The target is the META domain-containing protein from a Microthrixaceae bacterium, and its sequence, which may be one domain of the full protein, is: MQSDPLDATRWALEYLTLDGVSHMVSGRRVPEIAFLDGRVSADDGVNFAEGTYELEKDSFSASVSSTTSLSYPQEALPEHDLFEHLSSAHAAVLHGDFLHLRFGEGDNELVYHYEEEGAPA
The starting binder is a nanobody (VHH), numbered here sequentially from its first residue: QVQLQESGGGLVQAGDSLRLSCTTSGSTYSIHLAGWFRQAPGEEREFGASIDDGGNTNYADSVKGRFTISRDNAKNTVYLQMNSLKAEDTAVYYCAAVLRSVENPGGVDPYWGQGTQVTVSS

Structure prediction before any mutation:
């Protein structure tokens, strides 16, 4: 048993928790994240980012940089800081079809639902 | 299996108020996060409002000040009070909830109701 459970998987953001307050995804495009061969691709509903990740048991880290610079809408949405949250993530916990990426200190997490692997981006 | 049941939709005049209800039924789940979305014909579903299990609320700019989301945990029910309705509020309104069970604390898939039609005429 040596496979990375995130490798070759894709996930859609369901909700996020910021300092104990949970927010539904409220933008028109649902953010996604994908993992392949130690690389991560993510979007925040507006922009895209790419980088690397490591997972050892539940210990998770990622380093992503935005690959686009589209303007955000005037309405600030909680998912629009997603790349900062992802880069500060320190744990990944899998429960059924859900991926919890915990970040920062306290009650903070990104919660994603599994999507079928191999689907085109 | 868990089910969400919306009620309270209908036909009203511009300026009227309407109250939607969404009740969860079945099992040992609790509502971690619930919200209302709406979809007009030919458009994508859009967010309206949400409320979490601490009572924290969020609203889309298009409904702030007119809509109020609330919950009654004893009845497992989430409400959307819609005031000062406009023709552009015409849509099917969907309740959504993220449920957290005792046995499965990572949660389950979001559940969506079947929708309730709200039609606002001038």
């Amino acid at each position: 048993m040596q496979s990375d459970p995130l490798d070759a998987t894709r996930w859609a953001l369901e909700y996020l928790t910021l300092d104990g307050v949970s927010h539904m995804v409220s933008g028109r495009r649902v953010p996604e994240i994908a993992f392949l061969d130690g690389r991560v691709s993510a979007d925040d509903g507006v922009n895209f980012a790419e980088g690397t990740y490591e997972l050892e048991k539940d210990s998770f880290s990622a380093s992503v940089s935005s690959t686009t610079s589209l303007s955000y809408p005037q309405e600030a949405l909680p998912e629009h800081d997603l790349f900062e949250h992802l880069s500060s993530a320190h744990a990944a916990v899998l429960h059924g079809d859900f991926l919890h990426l915990r970040f920062g200190e306290g009650d903070n997490e990104l919660v994603y639902h599994y999507e079928e692997e191999g689907a085109p981006a | 299996q868990v089910q969400l049941q919306e009620s309270g939709g209908g036909l009203v005049q511009a300026g009227d108020s309407l109250r939607l209800s969404c009740t969860t039924s079945g099992s040992t789940y609790s509502i971690h996060l619930a919200g209302w979305f709406r979809q007009a014909p030919g458009e994508e579903r859009e967010f309206g409002a949400s409320i979490d299990d601490g009572g924290n609320t969020n609203y889309a700019d298009s409904v702030k000040g007119r809509f109020t989301i609330s919950r009654d945990n004893a009845k497992n029910t989430v409400y959307l009070q819609m005031n000062s309705l406009k023709a552009e509020d015409t849509a099917v309104y969907y309740c959504a909830a993220v449920l957290r069970s005792v046995e499965n604390p990572g949660g389950v898939d979001p559940y969506w109701g079947q929708g309730t039609q709200v039609t606002v005429s001038s």
Every structure and every outcome below was computed from modelled interfaces; none was measured in an experiment.

The first round tested A97Y + P110Y against the reference, meaning the best design so far, which at this point was the starting nanobody. Both positions lie in CDR3. A97 only grazed the target's M24, while P110 packed against the target's E14. Where A97Y + P110Y were made, this binder's affinity was predicted to be roughly preserved, so the reference stayed as it was. Y110 kept E14 and added M24, but Y97 found no steady partner on the target. The extra contact at 110 apparently bought little, though with two substitutions made together, one could have masked the other.

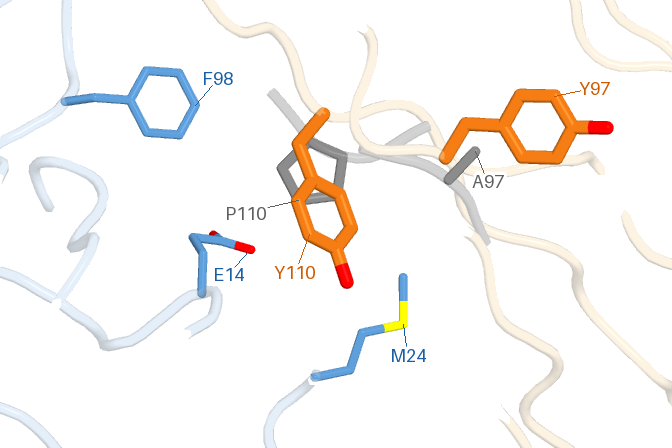
A97Y and P110Y in close-up, with the old side chains in gray, the new ones in orange and the target's E14, M24 and F98 in blue. The close-ups each come from a single predicted structure, whose polar contacts are dashed; only those that persist from model to model count as bonds in the text.

The second round made a single substitution, G35A, in CDR1. G35 has no side chain, and it made only slight contact with the target's M24. Introduced into this binder, G35A was predicted to be a severe setback for binding, and it was not carried forward. The model could not settle on a reliable placement for the altered nanobody, so there are no new contacts to read. Alanine adds just one methyl group, so a likely reason is that this spot has almost no spare room.

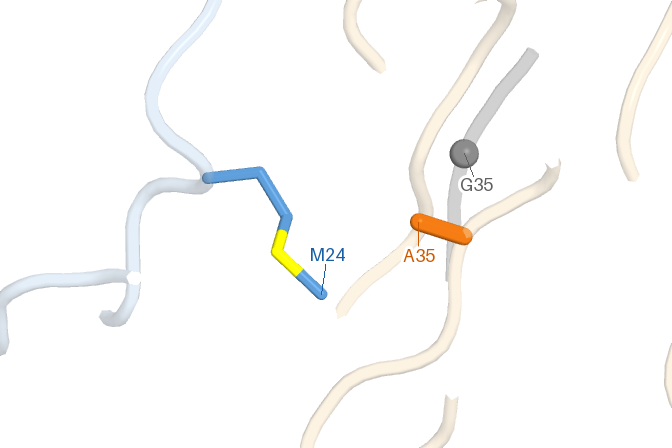
G35A in close-up, beside the target's M24.

Next came N56L + N58S, both in CDR2. In the reference, N56 packed against the target's V21, and N58 formed a hydrogen bond with the target's H23. N56L + N58S: by prediction, a much worse binder. The reference was kept. Again no trustworthy arrangement emerged. Serine is shorter than asparagine and may not have reached H23, but the pair was tested together, so the loss can't be assigned to either one.

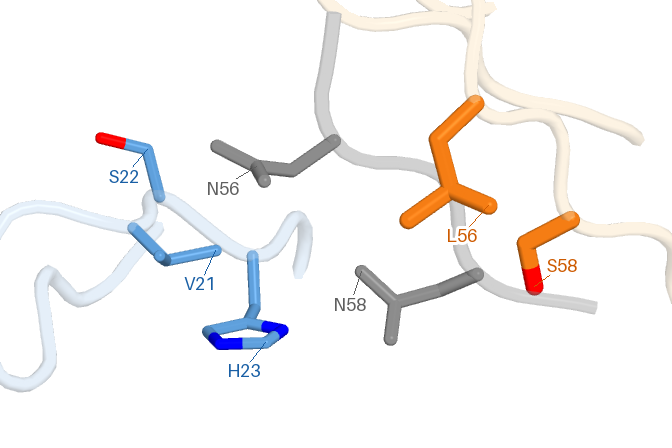
N56L and N58S in close-up, with the target's V21, S22 and H23.

The fourth round returned to position 58 and paired it with another CDR2 residue: D52S + N58S. The side chain of D52 had been hydrogen-bonded to the backbone of the target's S22, and N58 to H23. Against the target, D52S + N58S was predicted to make for a far worse binder, so the reference did not change. The modelled complex was too uncertain to show what either serine did. Both replacements are shorter than the originals, and one or both hydrogen bonds may have been lost.

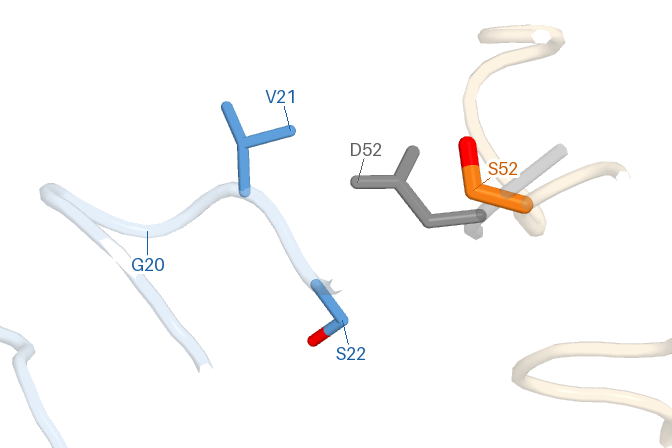
D52S in close-up, with the target's G20, V21 and S22.

D52W then tested position 52 alone. The residue at stake was the same aspartate, with its side-chain hydrogen bond to the backbone of S22. Where D52W was made, this binder's predicted affinity slipped badly, and the substitution was dropped. No dependable pose came back. Tryptophan is bulky and uncharged, so it probably could not stand in for a compact, acidic side chain here. Because nothing else was altered, this loss does belong to position 52.

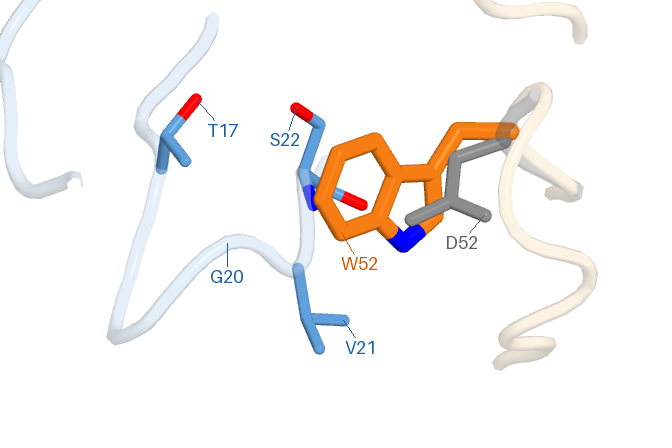
D52W in close-up, the variant laid onto the earlier design's pose, with the target's T17, G20, V21 and S22.

The sixth round moved to CDR3 with D109F. D109 packed against the target's H113 and hydrogen-bonded to it, but it also sat near the target's D97, which carries the same negative charge. Introduced into this binder, D109F was predicted to be a serious setback for binding, and the reference stood. The model gave no placement firm enough to interpret. Phenylalanine removes the unfavorable charge pairing, but its large ring may not fit where the small aspartate did.

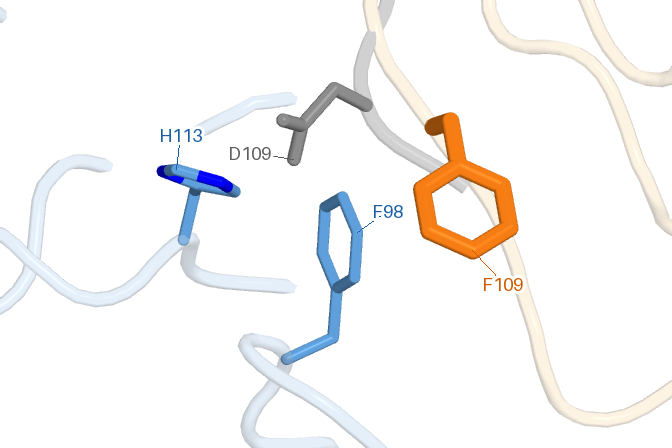
D109F in close-up, with the target's F98 and H113.

G106Y followed, also in CDR3. G106 had no side chain to offer, but its backbone made a hydrogen bond to the target's H100. G106Y: a better binder, according to the prediction. It was carried forward as the new reference. Y106 kept the backbone hydrogen bond and laid its side chain against the target's V93, H95 and H100. Elsewhere in the loop, R100 gained a hydrogen bond to the target's Y15. The likely reason is that an aromatic ring filled space beside a valine and two histidines that glycine had left empty.

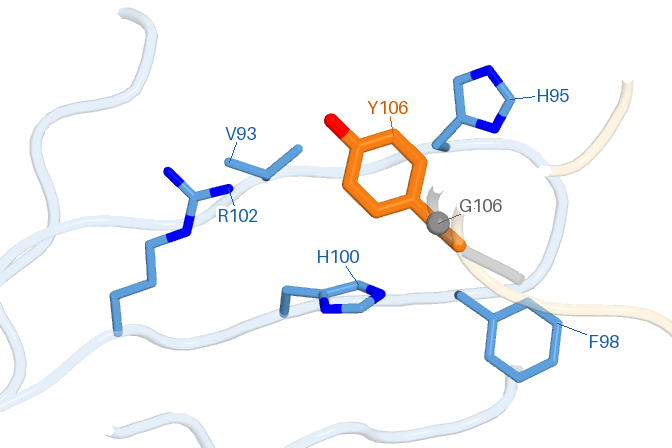
G106Y in close-up, with the target's V93, H95, F98, H100 and R102.

With Y106 in place, the next round tried L33M + G107Y. L33, in CDR1, packed against the target's Y15, S22 and M24; G107, in CDR3, just brushed F98. Against the target, L33M + G107Y was predicted to make for a far worse binder, and neither substitution was kept. Yet the contacts looked richer. M33 held its old partners and added H23, Y107 packed on H95, and V108 reached F98. D109 lost its hydrogen bond to H113, but also moved out of the unfavorable range of D97. These contacts do not explain so large a drop.

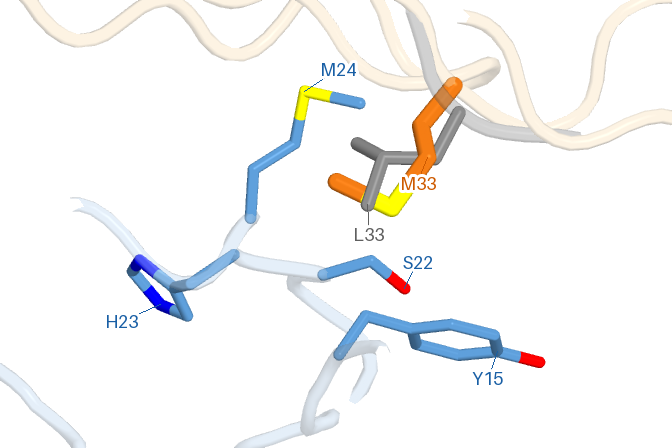
L33M in close-up, with the target's Y15, S22, H23 and M24.

The ninth round changed two more CDR3 residues, R100Q + Y111S. R100 held the hydrogen bond to Y15 that had appeared with G106Y, while Y111 had no steady contact with the target. Where R100Q + Y111S were made, this binder's affinity was predicted to climb, and the pair joined the reference. Neither Q100 nor S111 made a steady contact, so the interface does not explain the gain. It suggests only that the bond from R100 was dispensable, and the credit can't be divided between the two.

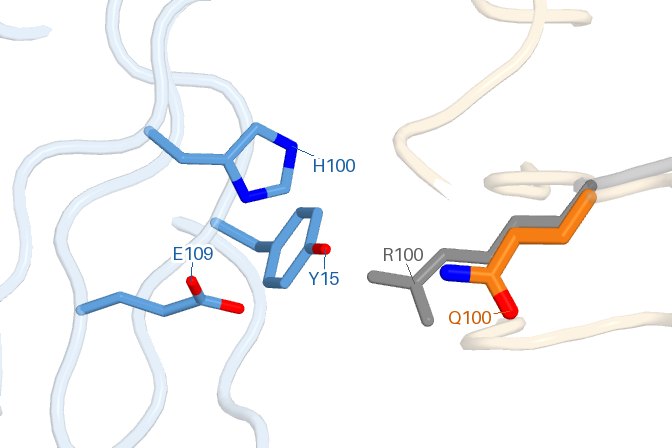
R100Q in close-up, with the target's Y15, H100 and E109.

P105Q + Y106N came next, on neighboring CDR3 residues. P105 touched the target's H95 only lightly, whereas Y106 packed on V93, H95 and H100 and kept its backbone hydrogen bond to H100. Introduced into this binder, P105Q + Y106N was predicted to be a heavy setback for binding, so the reference was unchanged. Q105 still met H95 only lightly. N106 lost all of the tyrosine's contacts and came just within reach of G96 and D97. A small polar side chain probably could not replace the aromatic ring, although P105Q may have contributed.

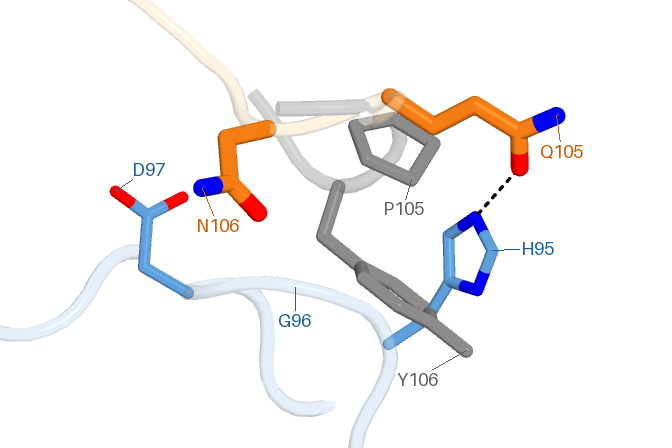
P105Q and Y106N in close-up, the old binder laid onto the new pose, with the target's H95, G96 and D97.

The following round combined A34S in CDR1 with N56I in CDR2. A34 made marginal contact with M24, and N56 still packed against V21. A34S + N56I: a much worse binder, the model predicted. The reference was retained. With no reliable pose, the contacts offer no explanation. Isoleucine might seem a natural partner for V21, but this result gives that idea no support, and A34S leaves the cause open.

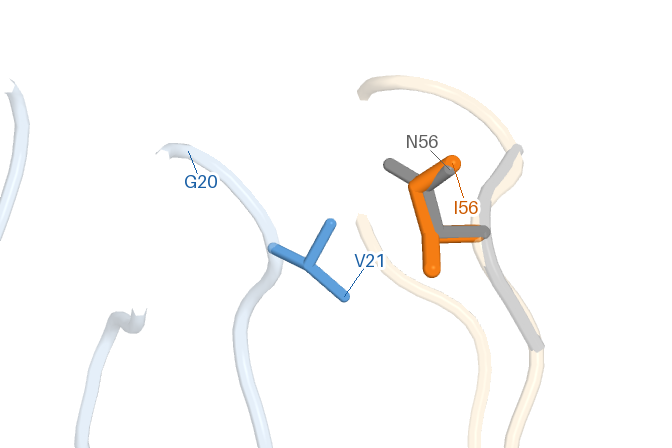
N56I in close-up, the variant laid onto the earlier design's pose, with the target's G20 and V21.

L33R + V108Y came after that. L33 was still packed on Y15, S22 and M24, and V108 had only a glancing contact with F98. Against the target, L33R + V108Y was predicted to make for a far worse binder, and it was set aside. The nanobody was modelled in a different position on the target: R33 made only faint contact with M24, V25 and V30, while Y108 packed on S26 and R28. A charged arginine probably suits poorly a site where leucine had greasy neighbors, though V108Y may share the blame.

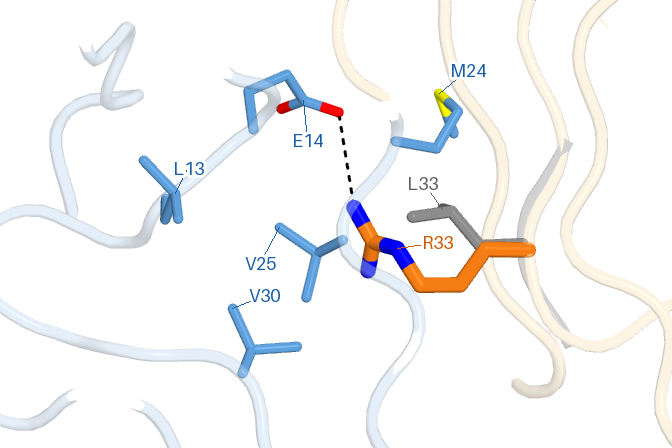
L33R in close-up, the old binder laid onto the new pose, with the target's L13, E14, M24, V25 and V30.

The thirteenth round paired two positions seen before, as D52L + D109Y. D52 still had its side-chain hydrogen bond to the backbone of S22, and D109 its hydrogen bond to H113 and its awkward closeness to D97. Where D52L + D109Y were made, this binder's affinity was predicted to slip a long way, and the reference held. No convincing pose was found. Leucine cannot form the side-chain hydrogen bond that D52 made, which may be part of the reason, but D109Y changed at the same time.

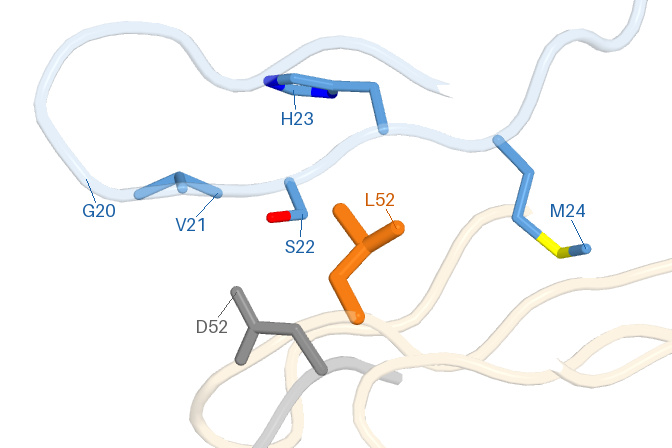
D52L in close-up, with the target's G20, V21, S22, H23 and M24.

G107D then returned to position 107 by itself. As before, G107 did little more than brush F98. Introduced into this binder, G107D was predicted to be a large improvement for binding, and it became the new reference. D107 packed on H95. Around it, H32 gained contact with S22, L33 with H23, and V108 with F98, while D109 gave up both its hydrogen bond to H113 and its closeness to D97. An acidic side chain may suit H95, since histidine can carry a positive charge.

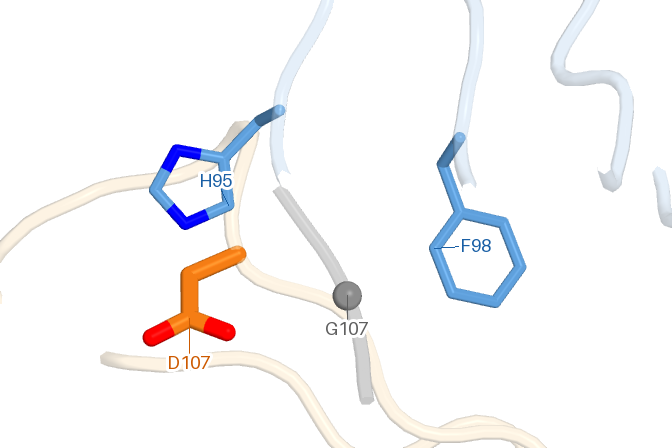
G107D in close-up, with the target's H95 and F98.

The next round was G35Y + N56S. G35 was in slight contact with M24, and N56 packed on V21. G35Y + N56S: a far worse binder, by prediction. The reference was not replaced. Y35 packed on M24 and its side chain hydrogen-bonded to the backbone of E14 and V25, but S56 lost V21, and the whole nanobody settled in a different pose. The bulk of tyrosine at a cramped position probably forced that shift, though N56S may have added to the loss.

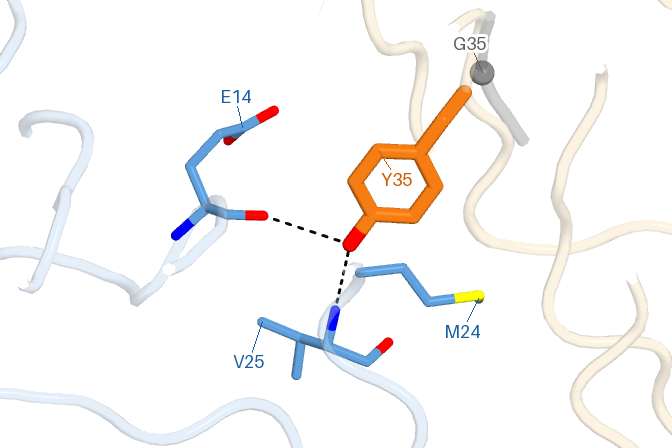
G35Y in close-up, the old binder laid onto the new pose, with the target's E14, M24 and V25.

That was the last round, and the best design overall is the one completed by G107D, which carries R100Q + G106Y + G107D + Y111S and is predicted to bind far better than the start: QVQLQESGGGLVQAGDSLRLSCTTSGSTYSIHLAGWFRQAPGEEREFGASIDDGGNTNYADSVKGRFTISRDNAKNTVYLQMNSLKAEDTAVYYCAAVLQSVENPYDVDPSWGQGTQVTVSS

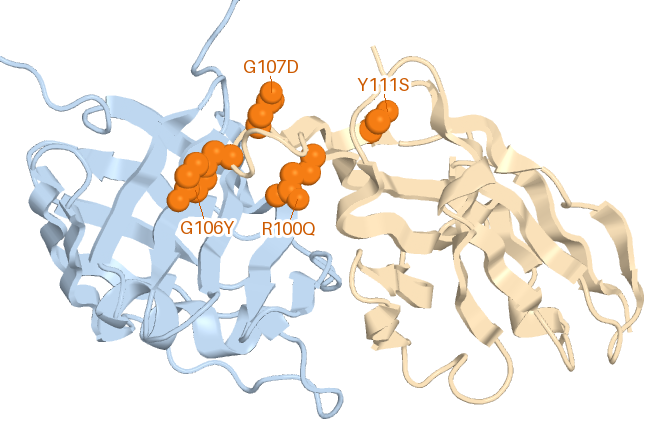
The whole final complex, with the target in pale blue, the binder in pale orange and the side chains that differ from the start as orange spheres.

Taken together, the predictions favor a binder that meets this target with a few well-placed polar groups and a well-filled CDR3. At position 52 they favor aspartate, whose side chain bonds to the backbone of S22: tryptophan alone was costly, and serine and leucine failed in combinations. Asparagine at 58, bonded to H23, and at 56, against V21, also looks worth keeping, though every change there came with a partner. Position 33 seems to want a greasy side chain against Y15, S22 and M24. Leucine served well, and arginine looks a poor choice, but neither replacement was tested alone.

In CDR3, the predictions favor an aromatic residue at 106, where tyrosine covers V93, H95 and H100, and a small acidic one at 107, beside H95. Tyrosine at 107 fared badly, but only alongside L33M. Position 109 is best left as aspartate, since phenylalanine alone was harmful and tyrosine did no better in a pair. Its bond to H113 seems dispensable, because the final design does without it. Finally, position 35 should stay glycine: even one added methyl group was predicted to be very costly.